Side-chain edits in a minibinder against a ketosteroid isomerase homolog

Target, a ketosteroid isomerase homolog from Catalinimonas alkaloidigena: MMELTKKQVVAAEEALIAAMRRNDAEALDPMLHDALIFHTPDGQRVTKAMDLDAHRSGGMVVHTFEVRERHVEIVGDTAVLSFHLNGSASVFGQPMDGQFRYLRVWKWLDRRLQVIGGSFIRIE

Starting binder, 67 residues: MFYMDKEFFENLPKALAEMSLETLEKHADRIKDALKNDSPDSPEFKELLKTFEKEIKKKKKEEKKNQ

Predicted complex (target, then binder):
């Protein structure tokens, strides 16, 4: 088994962000583990199916996803990411803007990196 | 960054009122598919659909009134 690198994790994260900006559920599907759990700022639990359905809904338009202060820690076959996201989107015509602190966990499984969990909180 | 909290749902009817009937029905069909096939237990998608269906019914009633 090849050792997981920060370059691989960063590339996977950038591909994920790009697919989310396009609402590309087909590209997202293999990047998300079936058992994924993600928490939102108001305490909701989001599954992979819910996340893909949000992107399929046709209601989300991303204007800005700016990632900064990205930190990557590798623990064996697992990577823990922390970053700030400055986001601007419209959701069914409602503006949704904010700054968030993300925690995202990637794991090397089935010969690819997959997101297995995370959370984000609102910070200003 | 996408999530649908209490404030989102409180303001949703205003946003939907600005949409055409065609756009509303297109979104509602996608939400129905999600509830049927992928996310049947999502309270957020259930509330989303309920709000869409209410606005669709309202716009159809207004069309009949104006005929």
């Amino acid at each position: 088994m090849m050792e997981l690198t920060k370059k691989q994790v960063v590339a996977a994260e950038e591909a994920l962000i790009a697919a989310m900006r396009r609402n590309d559920a087909e590209a997202l599907d293999p990047m998300l583990h079936d058992a994924l759990i993600f928490h939102t700022p108001d305490g909701q639990r989001v599954t992979k199916a819910m996340d893909l359905d949000a992107h399929r809904s046709g209601g989300m338009v991303v204007h800005t996803f700016e990632v900064r202060e990205r930190h990557v820690e590798i623990v064996g076959d697992t990577a823990v990411l922390s970053f700030h996201l400055n986001g601007s989107a419209s959701v069914f015509g409602q503006p949704m803007d904010g700054q968030f602190r993300y925690l995202r966990v990637w794991k090397w499984l089935d010969r690819r990196l997959q997101v297995i969990g995370g959370s984000f909180i609102r910070i200003e | 960054m996408f999530y649908m909290d209490k404030e989102f749902f409180e303001n949703l009817p205003k946003a939907l009122a600005e949409m055409s009937l065609e756009t509303l029905e297109k979104h509602a069909d996608r939400i129905k598919d999600a509830l049927k096939n992928d996310s049947p237990d999502s309270p957020e998608f259930k509330e989303l659909l309920k709000t869409f269906e209410k606005e669709i019914k309202k716009k159809k009633k207004e069309e009949k009134k104006n005929q």

The site on the target included a largely hydrophobic strand surface formed by Met60, Phe65, Leu85, Ala89, Val91, Met96, Phe100 and Phe120, with Phe92 on an adjoining loop. More polar stretches ran from Thr40 to Gln44 and along the helix bearing Asp53, Arg56 and Ser57. All structures and binding effects described here were computed, and none was measured. Each candidate was made by editing the running best, initially the starting binder, and was compared with it.

The first candidate was F2L+D38H+S39D. In the binder, Phe2 of the N-terminal loop lay against target Met60 and Val91, and Asp38 of helix 2 formed a salt bridge with target Arg56 while sitting near the like-charged Asp53. Binder Ser39, in the following loop, hydrogen-bonded to Asp53 and the backbone of Ala49 and Met50. Predicted binding was essentially unchanged, and the edits were dropped. Leu2 added target Ala89 and His38 hydrogen-bonded to Asp53 and Arg56, but Asp39 lost the serine's bonds, so opposing effects may have cancelled.

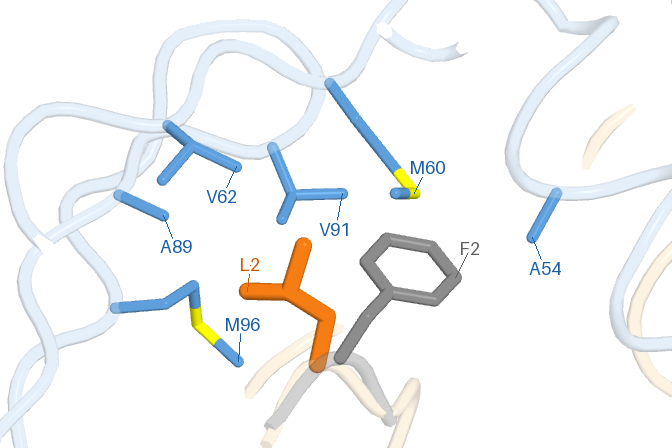
F2L near target Met60, Ala89 and Val91, with the old side chain in gray, the new one in orange and target residues in blue. Each close-up shows one of several predicted models, with close polar atoms joined by dashes; the text goes by what most predictions agree on, which may be fewer bonds.

Y3D replaced a tyrosine in the binder's N-terminal loop that touched target Thr40, Pro41, Asp42, Phe100 and Phe120. The result was a predicted loss. Asp3 hydrogen-bonded to Thr40 and the Asp42 backbone, but reached neither phenylalanine and put a negative charge beside Asp42. The new bonds apparently could not make up for the missing ring and the repulsion.

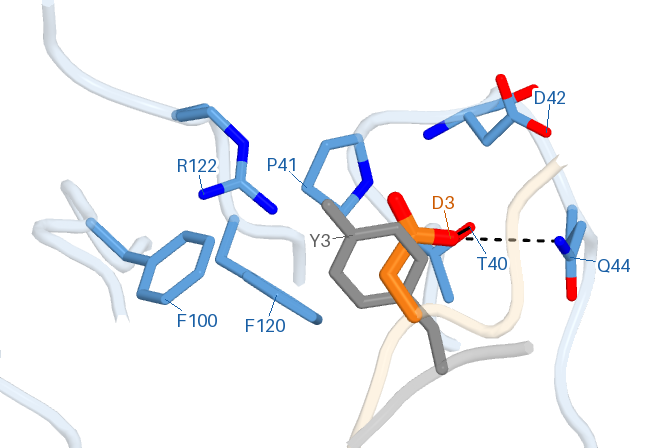
Y3D with target Thr40, Pro41, Asp42, Phe100 and Phe120.

Y3I+R30E changed the same tyrosine along with binder Arg30, which rested against target Ser57 from helix 2. A large loss was predicted. The binder could not be placed reliably on the target, so no contacts were available to distinguish the loss of the ring from the charge reversal.

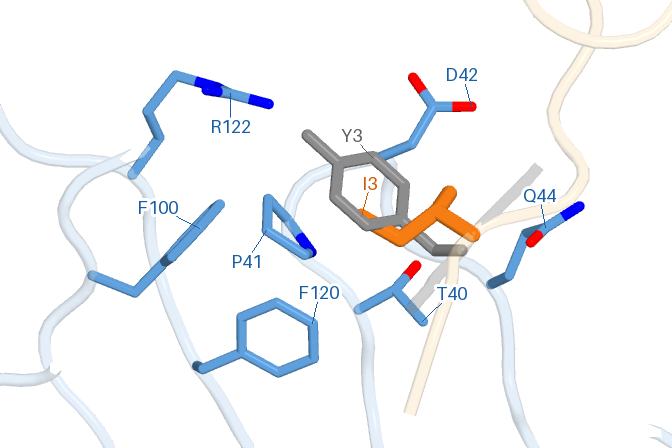
Y3I with target Thr40, Pro41, Asp42, Phe100 and Phe120.

M1L+Y3A+S39R altered binder Tyr3 and Ser39 together with Met1, which lay among target Phe65, Leu85, Gly87, Met96 and Phe100 and made a backbone hydrogen bond to Tyr102. This candidate gave a large predicted loss. Leu1 moved to target Phe38 and Asp51, Ala3 only grazed the surface, and Arg39 formed a salt bridge with Asp53. Displacement of the N-terminal loop probably outweighed the new ion pair.

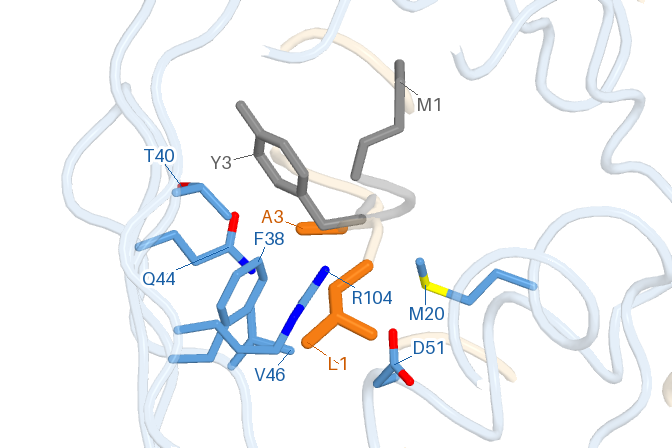
M1L+Y3A with target Phe38, Thr40, Val46 and Asp51, the old binder laid onto the new pose.

A34I+D38H edited helix 2, where binder Ala34 touched target Asp53 and binder Asp38 sat by Asp53 and Arg56. It produced a predicted gain and became the running best. Ile34 extended across Asp53, Arg56 and Ser57, while His38 leaned on Arg56 without a salt bridge. Fuller coverage of the target helix and removal of the repulsion with Asp53 could both have contributed.

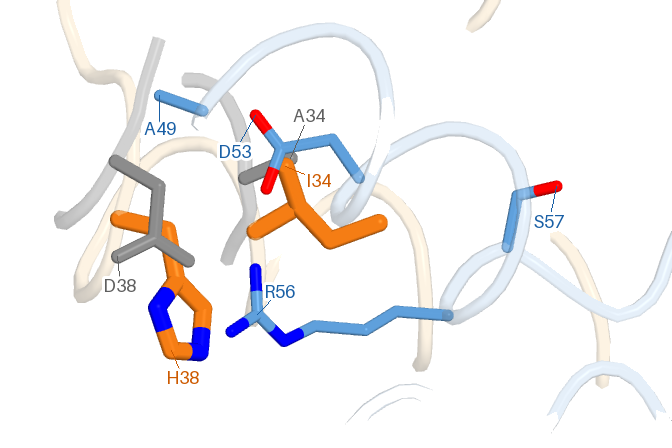
A34I+D38H facing target Asp53, Arg56 and Ser57.

M1L+F8E+H38D restored the aspartate at the Arg56 contact and changed binder Met1, now against target Phe65, Leu85, Gly87 and Ala89. It also replaced Phe8 of helix 1, which covered target Val91, Phe92, Gln94 and Met96. The predicted loss was large, and no dependable binding mode emerged. A carboxylate would be expected to suit the mostly nonpolar surroundings of Phe8 poorly, although the edits were not separated.

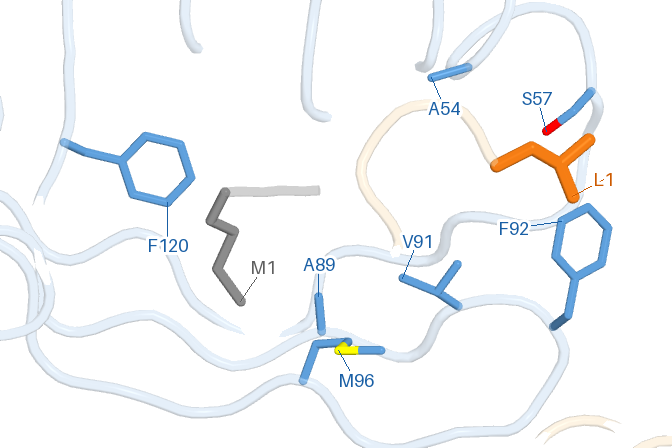
M1L with target Ala89, Val91, Met96 and Phe120, the variant laid onto the earlier design's pose.

In M1F+F2P+M19F, binder Met1 was again replaced, along with Phe2, then touching target Ala54, Met60 and Val91, and Met19, a loop residue against target Phe92. A gain was predicted, and all three edits were carried forward. Phe1 kept the methionine's contacts and added Ser88, Met96 and Phe100. Pro2 sat on Met60, Ala89 and Val91, and Phe19 covered Phe92 and Gly93. The rings probably filled these surfaces better and proline may have stiffened the loop, but no single edit could be credited.

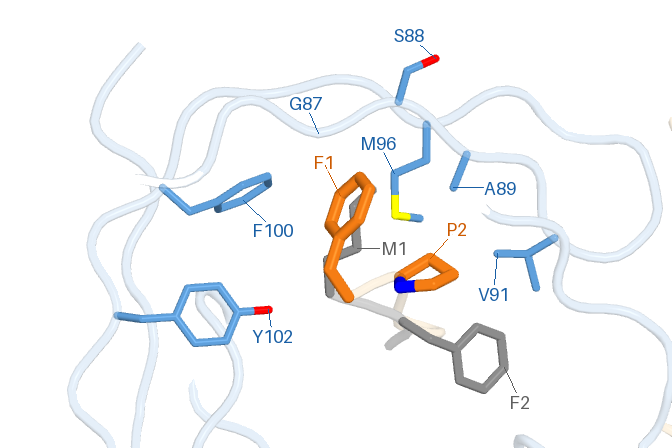
M1F+F2P among target Gly87, Ser88, Ala89, Val91, Met96, Phe100 and Tyr102.

N11F changed a binder residue in helix 1 that only brushed target Gln94. It led to a predicted loss. Phe11 remained just as marginal, while binder Phe1 slipped away from target Leu85, Gly87 and Ser88. The added ring thus found no new surface, and the contacts did not show why the N-terminus shifted.

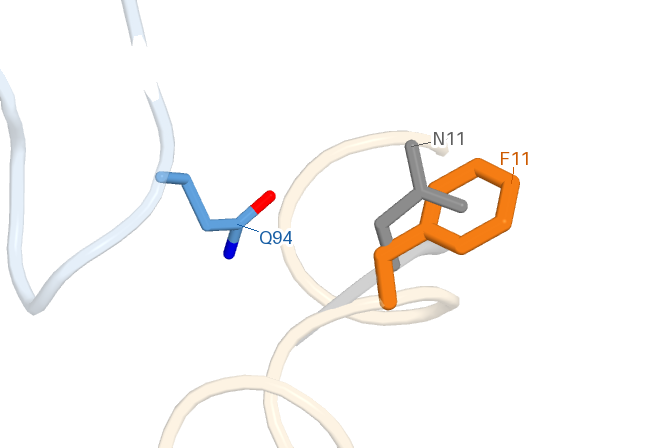
N11F near target Gln94.

R30M replaced the binder arginine in helix 2, which by then touched target Gly58. This single edit caused a large predicted loss. Met30 met Ser57 instead, binder Phe1 lost Ser88 and its hydrogen bond to Tyr102, and binder Pro2 lost Ala89. The arginine's modest contact did not explain so large an effect, and it may have helped maintain the binder's fold or orientation.

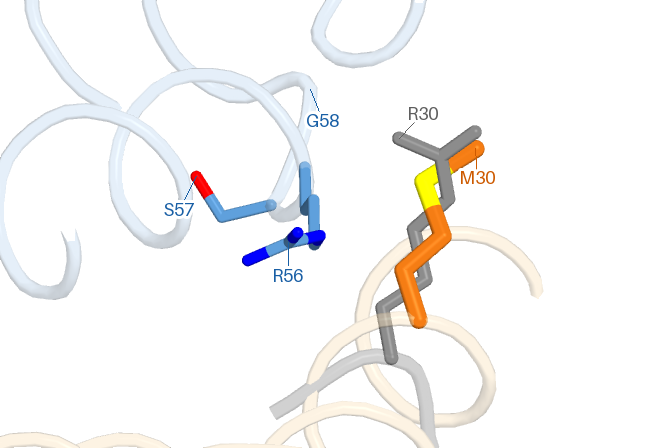
R30M beside target Arg56, Ser57 and Gly58.

F19Y+E44R+F52E changed binder Phe19, against target Phe92 and Gly93, and two residues of helix 3: Glu44, which scarcely reached target Met50, and Phe52, which also lay on Phe92. The outcome was a large predicted loss. Tyr19 added a hydrogen bond to the Gly93 backbone and Arg44 one to target Gln44, but Glu52 nearly lost contact with Phe92. Replacing part of that ring's hydrophobic cover with a charge was a plausible cause.

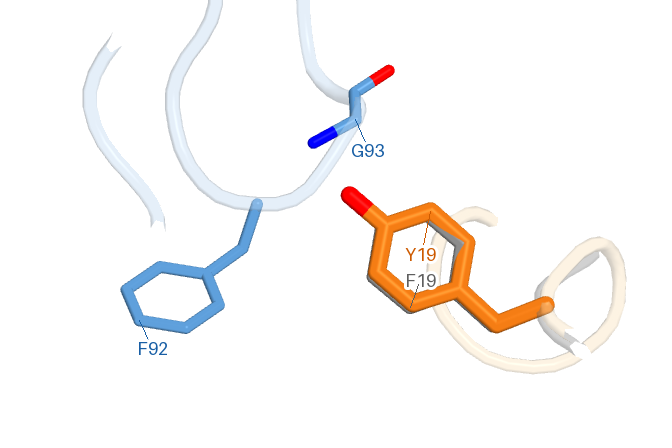
F19Y with target Phe92 and Gly93.

L12Q+F19Y paired the same edit at binder Phe19 with one at Leu12, a helix 1 residue in slight contact with target Phe92 and Gln94. A predicted loss followed. Gln12 hydrogen-bonded to Gln94 and the Phe92 backbone, and Tyr19 again bonded to Gly93. These bonds may not have repaid the cost of stripping water from polar groups, or the leucine may have supported the binder's own core.

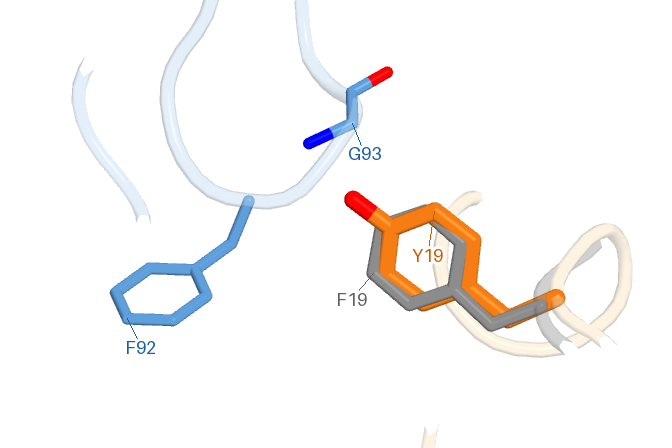
F19Y beside target Phe92 and Gly93.

R30L+L48E replaced binder Arg30, at target Gly58, and Leu48 of helix 3, at target Phe92. The candidate showed a large predicted loss and no trustworthy placement on the target. Removing Arg30 had been costly by itself, so the effect of a glutamate beside Phe92, though probably unfavorable, could not be judged.

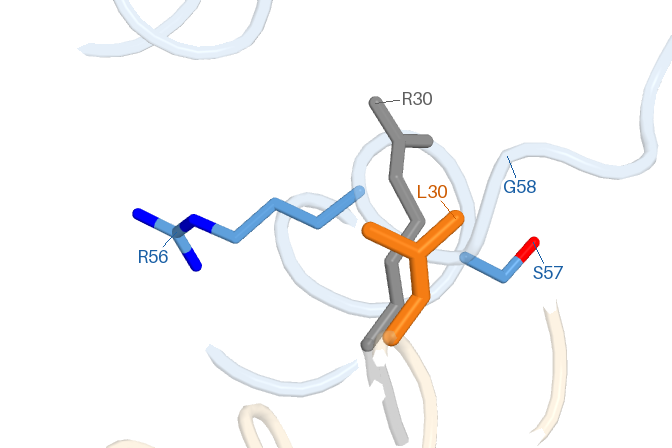
R30L near target Arg56, Ser57 and Gly58.

F45M changed a binder phenylalanine in helix 3 that touched target Asp53 and Ser57. The edit brought a predicted gain and was kept in the running best. Met45 touched only Asp53, while binder Phe1 newly reached target Phe120. A slimmer, more flexible side chain may have fitted better against this polar helix and allowed the N-terminus to settle.

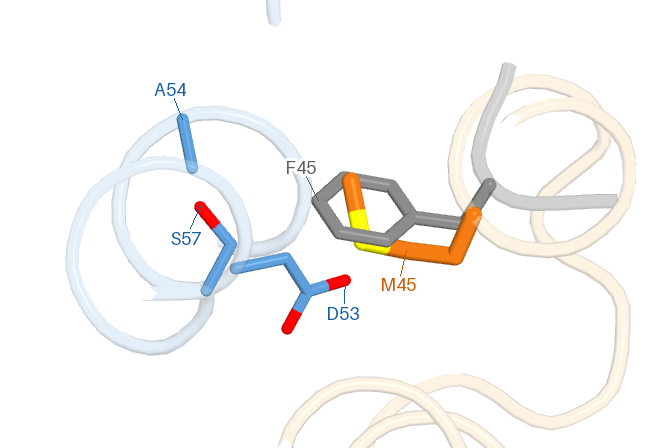
F45M with target Asp53, Ala54 and Ser57.

P2R+L12R put arginines in place of binder Pro2, which sat on target Met60, Ala89 and Val91, and Leu12, at the fringe of target Phe92 and Gln94. It incurred a large predicted loss. Arg2 only skimmed Val91 and Met96, Arg12 made no lasting contact, and binder Phe1 left Phe65, Leu85 and Gly87. A charge on this nonpolar patch probably unseated the loop, although Arg12 may have contributed.

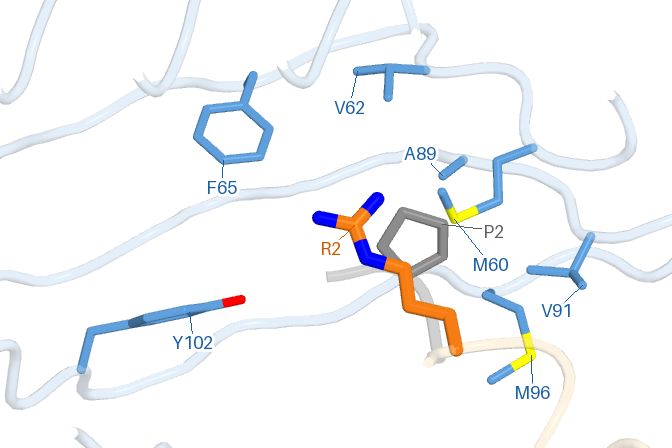
P2R with target Met60, Ala89, Val91 and Met96.

L48M exchanged the binder leucine against target Phe92 for methionine. There was no appreciable change in predicted binding, and Leu48 was retained. Met48 made the same contact, suggesting that either medium-sized hydrophobic side chain could serve.

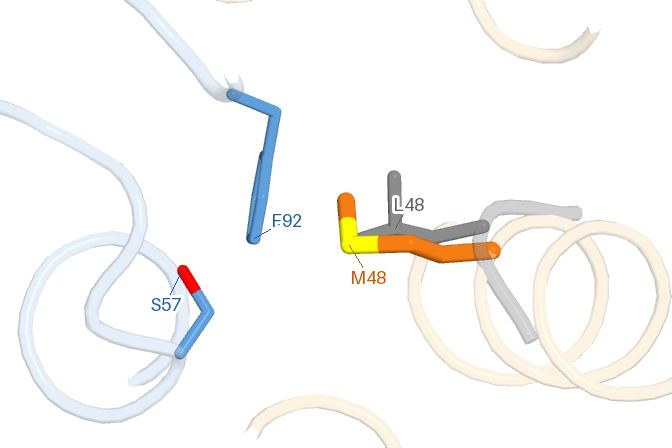
L48M with target Ser57 and Phe92.

F1G+H27Y+K64A removed the ring of binder Phe1, which spanned the target strands from Phe65 to Phe120. It also changed His27 of helix 2, against target Phe92, and Lys64 of helix 3, which had no persistent target contact. A loss was predicted. Gly1 kept only faint contact with Met96 and Phe120, Tyr27 added Gly58 and Gly59, and Ala64 stayed clear of the target. The vacated hydrophobic surface probably cost more than the tyrosine recovered.

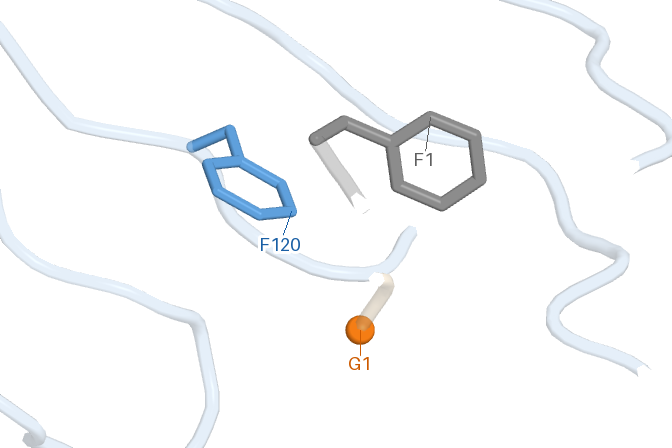
F1G near target Phe120, the old binder laid onto the new pose.

The best design overall carried M1F+F2P+M19F+A34I+D38H+F45M and showed a large predicted gain over the starting binder, with a confidently modelled interface.

Final binder: FPYMDKEFFENLPKALAEFSLETLEKHADRIKDILKNHSPDSPEMKELLKTFEKEIKKKKKEEKKNQ

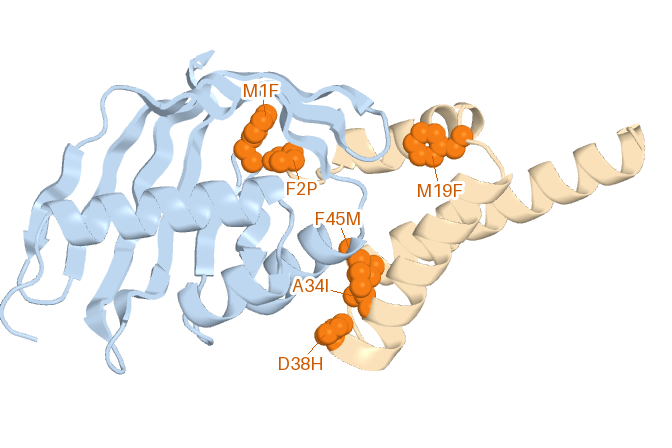
The whole final complex, with the target in pale blue, the binder in pale orange and the side chains that differ from the start as orange spheres.

Overall, the predictions favored a binder whose N-terminal loop filled the target's hydrophobic strand surface. This meant a large nonpolar side chain such as phenylalanine at position 1, a nonpolar one such as proline at position 2, and tyrosine at position 3 reaching from target Thr40 to Phe120. They also favored a largely hydrophobic surround for target Phe92, supplied by binder Phe8, Phe19, Phe52 and leucine or methionine at position 48. Along the target's Asp53 to Gly58 stretch, the preferred binder residues were Ile34 together with His38, methionine over phenylalanine at position 45, and Arg30, which was never replaced without a large predicted loss.

The predictions argued against smaller side chains at binder positions 1 and 3, charges facing the nonpolar patches, an acid at position 3 beside target Asp42, and an aromatic ring at the peripheral position 11, though much of this evidence came from combined edits. Added hydrogen bonds or salt bridges did not rescue predicted binding in candidates that gave up hydrophobic contact.